# Variants of a minibinder against a bacterial KTSC domain-containing protein

The target is a KTSC domain-containing protein from bacteria.

Target sequence: MVRSEAFTIEVAGEAIGIVVAQKRGFRFYASDSHFRHLEGQEFRSVADAERAARDLGRATSLPRTAGIAS

Starting binder sequence: SIFRDILRAIRRNQRIPLRDMIAAVKIIPRMRKEAARGPAGRRPHRRNLRELRRLLAPFPELAPYLRELRRILRAM

Predicted starting complex, target first:
């Protein structure tokens, strides 16, 4: 069987989670604890999830490690 | 970075069941975060690596990524 599509969500070049296609939209799974508030939320599109993650990242001033581009 | 590379490889692998893929994707950034903390984070680092290796063991195409990840974490 074909597995559901999954998309990496990046903020400031860091992979902070993924979204997985569901029956109705995309469910978010946080990889970074700064984004745990989004865990389990469903978005109508990958772009919506990216926007929400970007907004949360700005609010938390997500740290960027020098020279590491994940 | 190896963390981004292995995440991409896991996400693209069509053979991994969804539940196992989700579990693996959650473990890797925890390992990256703990590796960044240096020696203070080493105990959870070993447990997470063991769990990741267990989840991905059925998928030998991912073995090179696991070897590189293990190598980098040992060097830290």
């Amino acid at each position: 069987m074909v597995r559901s599509e999954a998309f990496t969500i990046e903020v400031a070049g860091e992979a902070i989670g993924i979204v997985v296609a569901q029956k109705r939209g995309f469910r978010f799974y946080a990889s970074d604890s700064h984004f745990r508030h989004l865990e389990g939320q469903e978005f109508r599109s990958v772009a919506d999830a990216e926007r929400a993650a970007r907004d949360l990242g700005r609010a938390t001033s997500l740290p960027r490690t020098a020279g590491i581009a994940s | 970075s190896i963390f981004r590379d292995i995440l991409r490889a896991i996400r693209r692998n069509q053979r991994i069941p969804l539940r196992d893929m989700i579990a693996a994707v959650k473990i890797i950034p925890r390992m990256r975060k703990e590796a960044a903390r240096g020696p203070a984070g080493r105990r959870p680092h070993r447990r997470n690596l063991r769990e990741l290796r267990r989840l991905l063991a059925p998928f030998p195409e991912l073995a090179p990524y696991l070897r590189e990840l293990r190598r980098i974490l040992r060097a830290m």

All structures and binding outcomes described here are computed predictions, and none comes from a measurement.

## Round 1

Together, Asn13→Ser, Ile22→Lys, Lys26→His and Arg30→Ala are predicted to be damaging. In the starting binder's second helix, Ile22 and Lys26 rest against target Tyr29, and Lys26 forms a salt bridge with target Glu39. The variant cannot be placed reliably. Disturbing this patch may contribute, but no change is isolated.

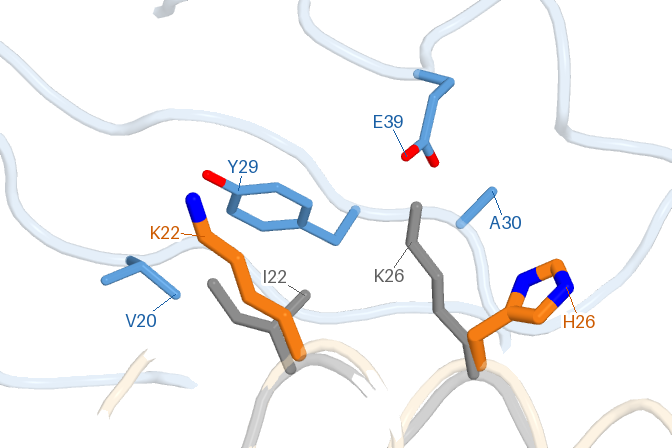
Lys26→His and Ile22→Lys overlaid on the earlier pose, with old side chains gray, new ones orange, and target residues including Tyr29 and Glu39 blue. Dashes in these pictures mark polar contacts in a single prediction; only those that persist from model to model count as bonds in the text.

## Round 2

The combination Ser1→Tyr, Arg11→Tyr, Arg32→Lys and Lys33→Tyr is inferior by the score. Binder Arg11 originally meets target Arg3, Ala6, Phe7 and Thr8, while binder Arg32 pairs with target Glu14. No dependable arrangement emerges, so the effects of three new aromatic rings and a shorter cation remain unresolved.

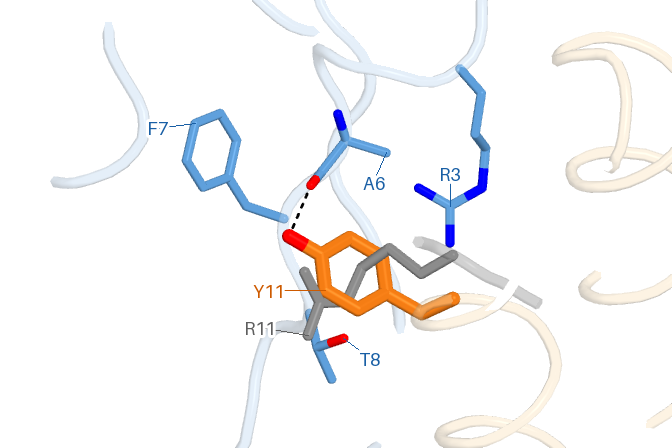
Arg11→Tyr beside target Arg3, Ala6, Phe7 and Thr8.

## Round 3

Ile16→Ser, in the loop between the first two helices, is predicted to be damaging. Ile16 makes a backbone hydrogen bond to target Arg3, and the variant's contacts are uncertain. Serine has the same backbone groups, so that bond alone does not explain the result.

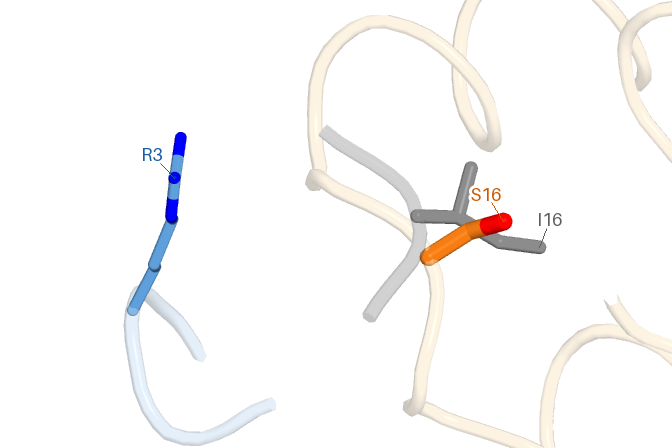
Ile16→Ser next to target Arg3.

## Round 4

By the score, Leu18→Tyr in the second helix is inferior. Leucine lies against target Val20, whereas the tyrosine variant has no well-defined placement. A rigid aromatic ring may be too bulky here.

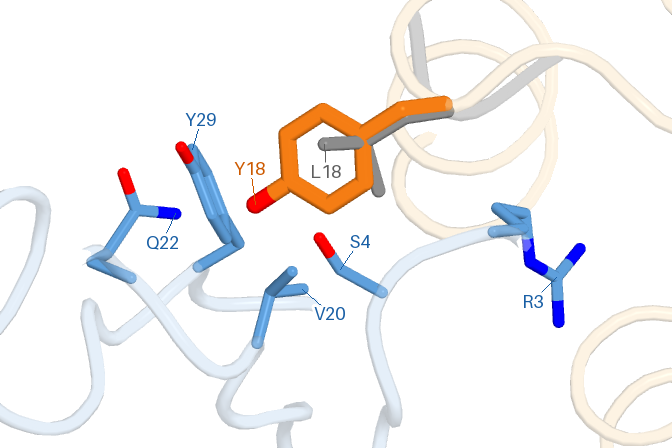
Leu18→Tyr superimposed on the earlier pose, near target Ser4, Val20 and Gln22.

## Round 5

Arg4→Leu, in the first helix, is predicted to be damaging. Arginine touches the target's terminal Ser70, and with leucine the binding geometry becomes uncertain. The position may need arginine's reach or its charged, hydrogen-bonding tip.

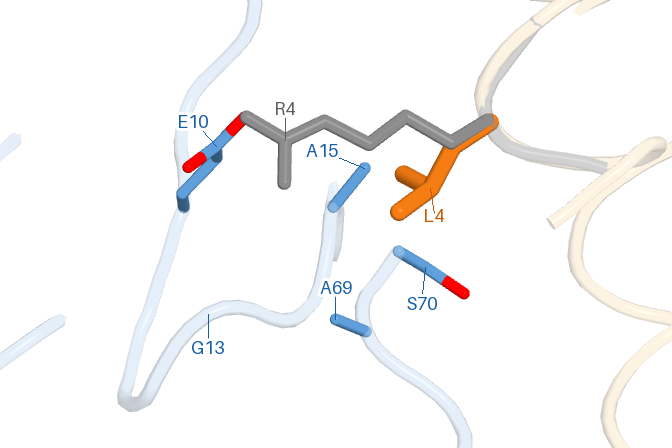
Arg4→Leu overlaid on the earlier pose, with target Glu10, Ala15 and Ser70.

## Round 6

Met21→Arg gives a variant that is inferior by the score. Methionine extends from the second helix to target Arg3 and Ala6. Its replacement's contacts cannot be assigned, but a positive charge beside target Arg3 would plausibly be repelled.

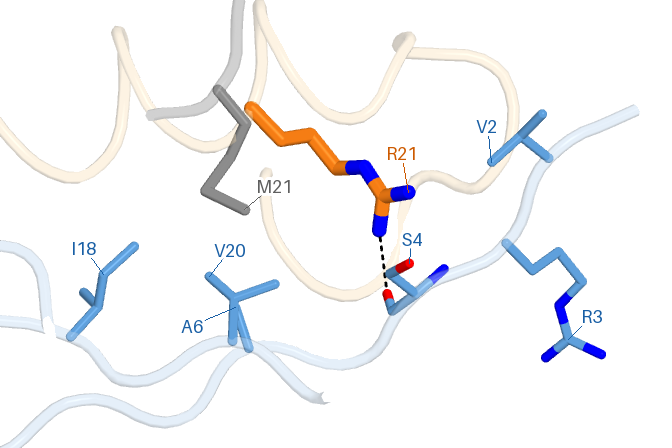
Met21→Arg among target Arg3, Ala6, Ile18 and Val20.

## Round 7

The change Lys26→Leu is predicted to be damaging. Lysine offers both a hydrocarbon stem for target Tyr29 and a charge for target Glu39. Leucine could supply only the first, which may explain why the variant finds no convincing fit.

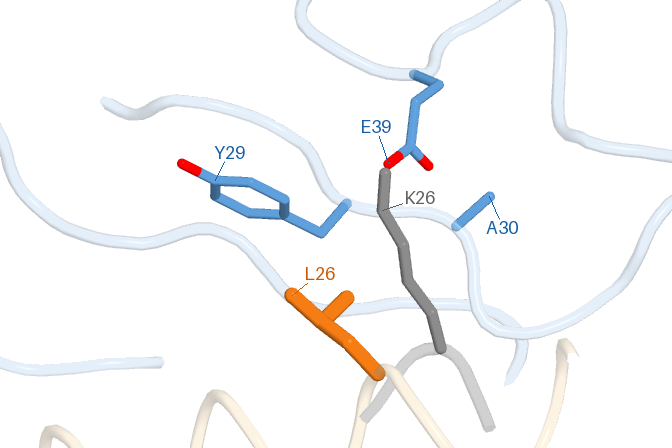
Lys26→Leu facing target Tyr29, Ala30 and Glu39.

## Round 8

With Arg4→Tyr, the binder is inferior by the score. The contact with target Ser70 gives way to an uncertain interface. Since leucine also fares poorly, hydrophobic or aromatic bulk seems no substitute for arginine here.

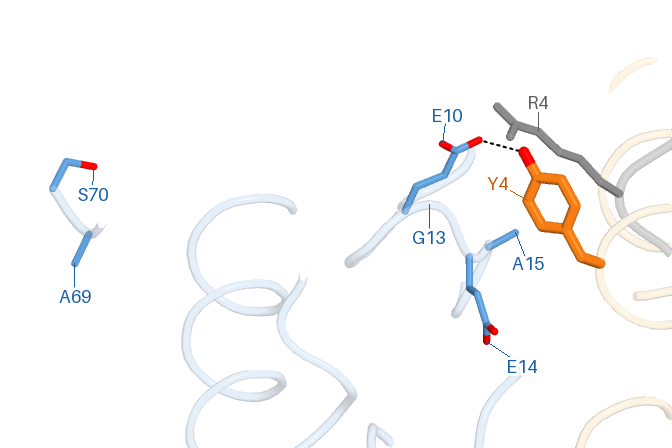
Arg4→Tyr near target Glu10, Glu14 and Ser70.

## Round 9

Arg11→Asp, Gln14→Leu, Leu18→Ile and Met21→Gln are jointly predicted to be tolerated, ranking about level with the start, which remains the working design. Asp11 touches target Phe7 and hydrogen-bonds to its backbone, Ile18 keeps target Val20, and Leu14 and Gln21 only graze target Arg3 and Ala6, respectively.

The binder shifts: its Leu7 reaches target Ala15, its Arg8 pairs with target Glu10, and its Val25 meets target Ser31, while its Ile16 loses the bond to target Arg3. These gains and losses may cancel.

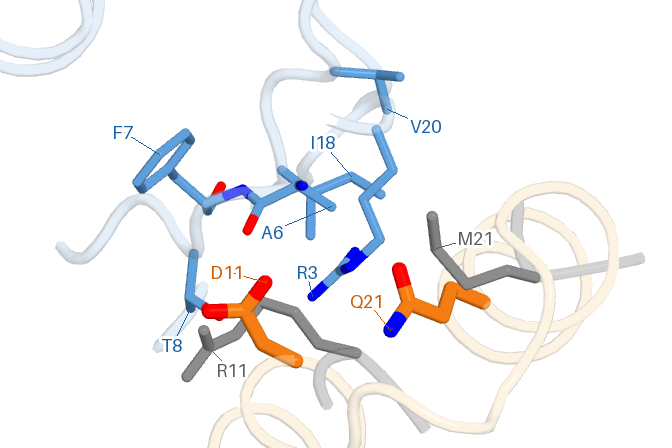
Arg11→Asp and Met21→Gln with target Arg3, Ala6 and Phe7.

## Round 10

The set Arg4→Asn, Asn13→Asp, Gln14→Met and Ile16→Lys is predicted to be damaging. Three changes fall in the loop whose backbone holds target Arg3, and no trustworthy complex results. Positions 4 and 16 are each sensitive to single changes, so either could contribute.

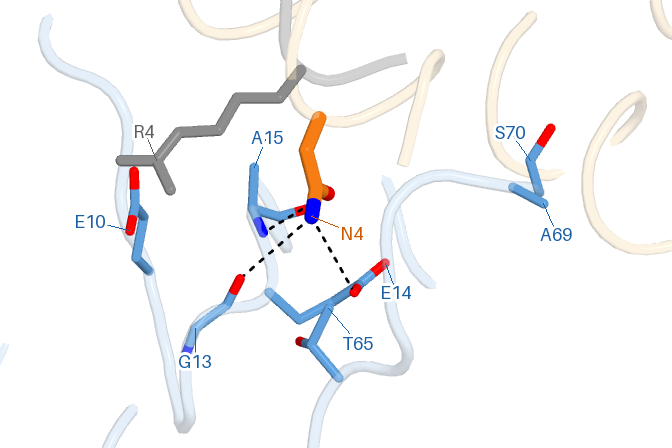
Arg4→Asn near target Glu10, Ala15 and Ser70.

## Round 11

Leu18→Arg is inferior to the working design by the score. Leucine's contact with target Val20 has no reliable counterpart in the variant. Arginine may be too long, or its charge unwelcome near target Arg3.

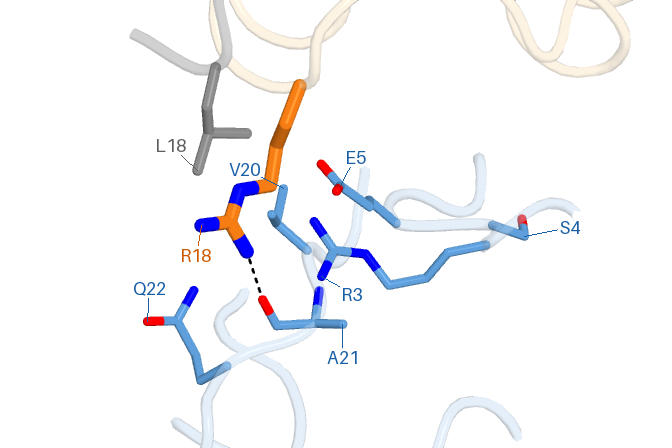
Leu18→Arg beside target Arg3, Ser4 and Val20.

## Round 12

Combining Ser1→Ile, Arg4→Tyr, Ile16→Glu and Met21→Ile is predicted to be damaging. The variant's position on the target is unclear. Branched isoleucine may fit target Arg3 and Ala6 less well than flexible methionine, although Arg4→Tyr, already unfavorable alone, could suffice.

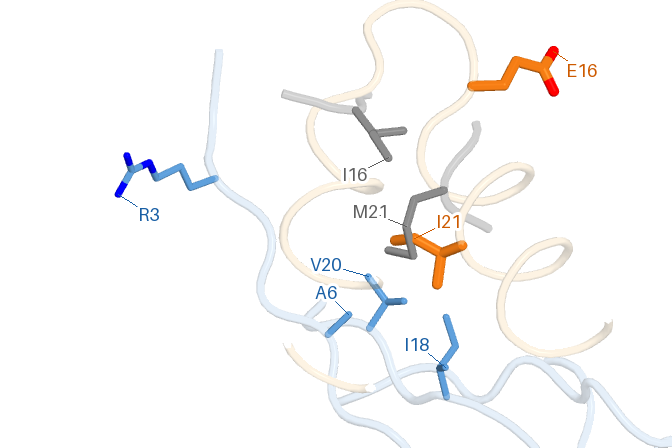
Met21→Ile and Ile16→Glu with target Arg3, Ala6, Ile18 and Val20.

## Round 13

A variant carrying Arg4→Lys, Leu18→Ile, Ile22→Leu and Val25→Ile is inferior by the score. Binder positions 18, 22 and 25 originally cover target Val20, Tyr29 and Ile18, respectively. Every change preserves chemical class, yet the interface becomes uncertain, suggesting that shape matters at one or more of the four positions.

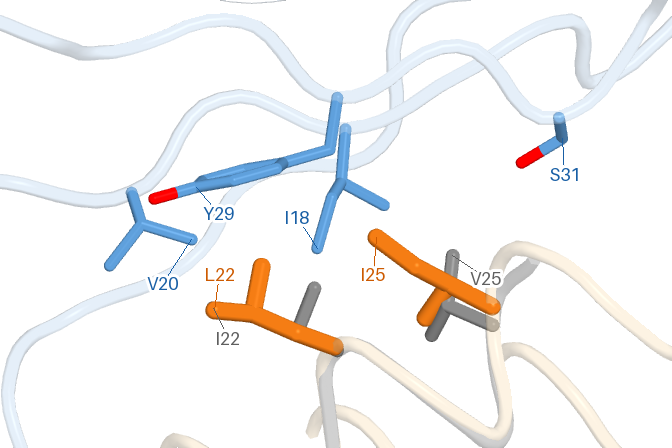
Ile22→Leu and Val25→Ile superimposed on the earlier pose, against target Ile18, Val20 and Tyr29.

## Round 14

Arg11→Ala, in the first helix, is predicted to be strongly advantageous and enters the working design. Alanine retains the backbone hydrogen bond to target Arg3 and the contact with target Ala6, but gives up target Phe7 and Thr8.

Binder Arg4 now lies against target Glu10 and Ala15 and hydrogen-bonds to the backbone of target Gly13, while binder Ile16 loses its bond to target Arg3. The small side chain may let the helix settle more favorably, outweighing the contacts surrendered.

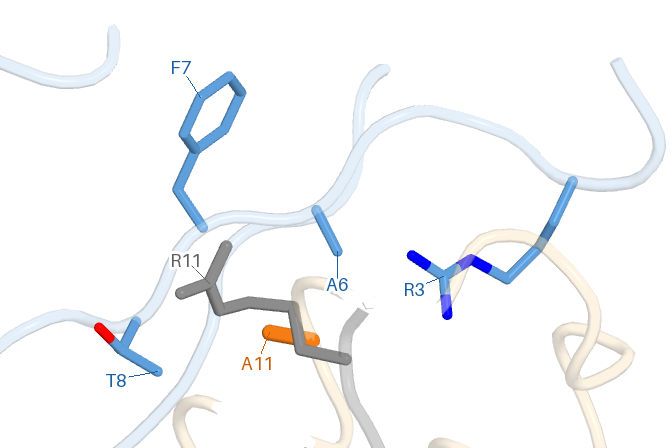
Arg11→Ala facing target Arg3, Ala6, Phe7 and Thr8.

## Round 15

By the score, Leu18→Glu is far superior, and it is carried forward. Glutamate still touches target Val20 and adds a hydrogen bond to target Ser4. Its negative charge may also suit nearby target Arg3, consistent with arginine faring poorly here.

Elsewhere, binder Arg4 gains a backbone hydrogen bond to target Glu14, and binder Ile28 and Arg32 reach target Ser31 and Asp32, respectively. Binder Lys26 loses a bond to the backbone of target Ala30.

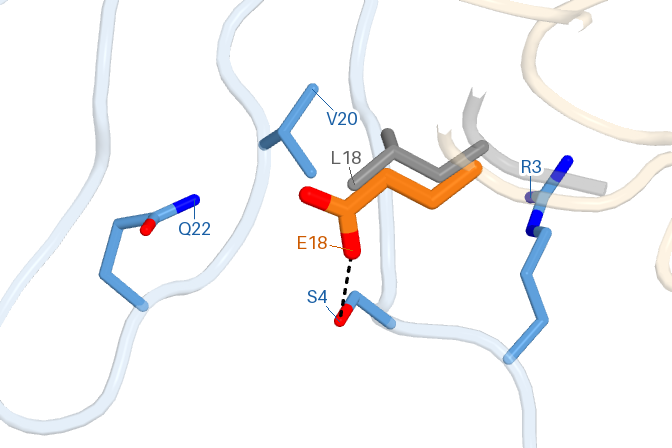
Leu18→Glu beside target Arg3, Ser4, Val20 and Gln22.

## Round 16

Together, Ser1→Asn, Ala11→Gln, Ile22→Arg and Arg32→Glu are predicted to be severely damaging. In the working design, Ser1 hydrogen-bonds to target Glu14, Ala11 meets target Ala6, Ile22 covers target Tyr29, and Arg32 engages target Glu14 and Asp32. The variant has no credible placement. Charge reversal beside those two acids is a plausible cause, as is renewed bulk at position 11, but neither is isolated.

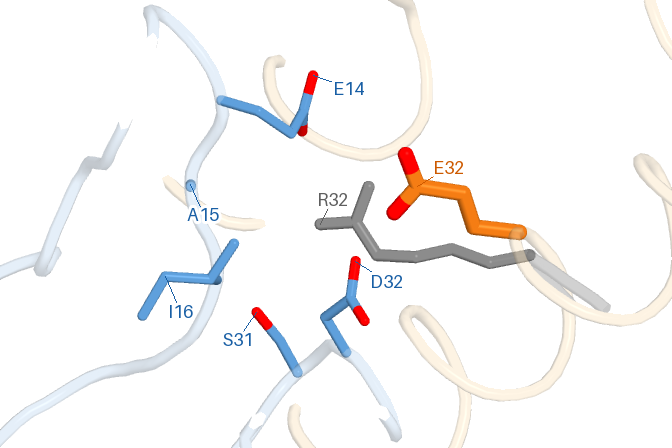
Arg32→Glu overlaid on the earlier pose, near target Glu14, Ser31 and Asp32.

## Round 17

The combination Ile6→Ala, Leu7→Ile, Pro29→Gly and His45→Tyr is predicted to be advantageous, and all four changes are kept. Ile7 retains target Ala15 but not target Ser31. Gly29 only brushes target Ser31, whereas proline contacts both it and target Asp32. Positions 6 and 45 make no steady target contact before or after.

Binder Ile16 and Lys26 regain their bonds to target Arg3 and Ala30, and binder Glu18 now touches target Arg3. Backbone bonds from binder Arg4 and Ile10 to target Glu14 and Arg3 disappear, as does the contact of binder Val25 with target Ser31. This mixed exchange does not clearly explain the gain.

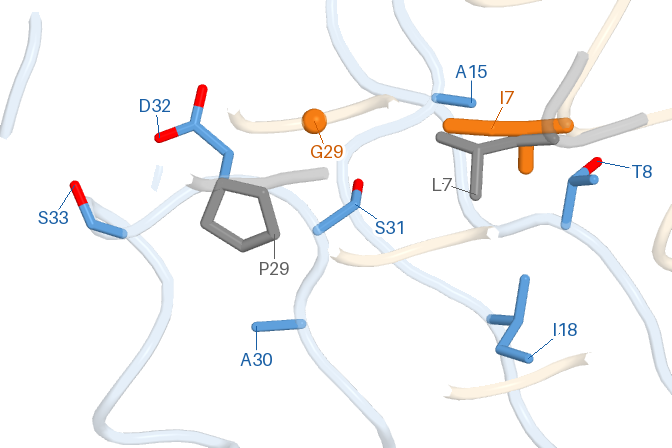
Leu7→Ile and Pro29→Gly with target Ala15, Ser31 and Asp32.

## The final design and what the target favors

The best design comes from round 17 and is far superior to the start by the score, with a confidently predicted interface. It carries Ile6→Ala, Leu7→Ile, Arg11→Ala, Leu18→Glu, Pro29→Gly and His45→Tyr.

Final binder sequence: SIFRDAIRAIARNQRIPERDMIAAVKIIGRMRKEAARGPAGRRPYRRNLRELRRLLAPFPELAPYLRELRRILRAM

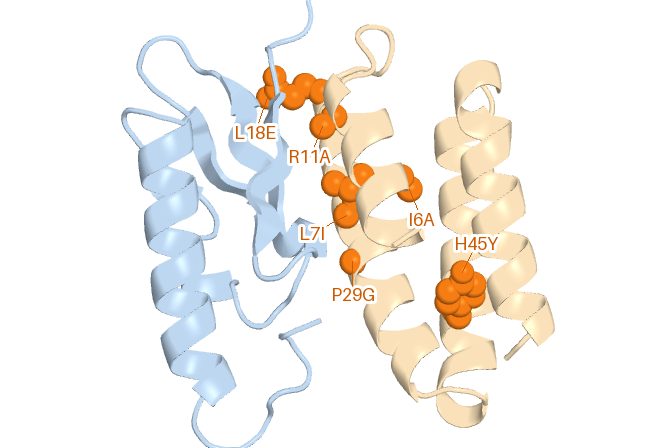
The final complex, with the target pale blue, the binder pale orange, and side chains that differ from the start as orange spheres.

The predictions favor a nonpolar center, with binder Ile7, Met21, Ile22 and Val25 covering the target's strand residues Ala6, Ala15, Ile18, Val20 and Tyr29. Around it, binder Arg4 and Arg8 meet target Glu10, binder Lys26 pairs with target Glu39, and binder Arg32 bridges target Glu14 and Asp32. The binder's backbone at positions 11, 13 and 16 holds target Arg3.

The clearest predicted preferences are a small side chain, alanine, at position 11 and glutamate at position 18, where it combines packing with a hydrogen bond. Single changes argue against tyrosine or arginine at 18, arginine at 21, serine at 16, leucine at 26, and leucine or tyrosine at 4. An acid at 32 or a positive charge at 22 also appears unfavorable, though that evidence comes only from combined changes.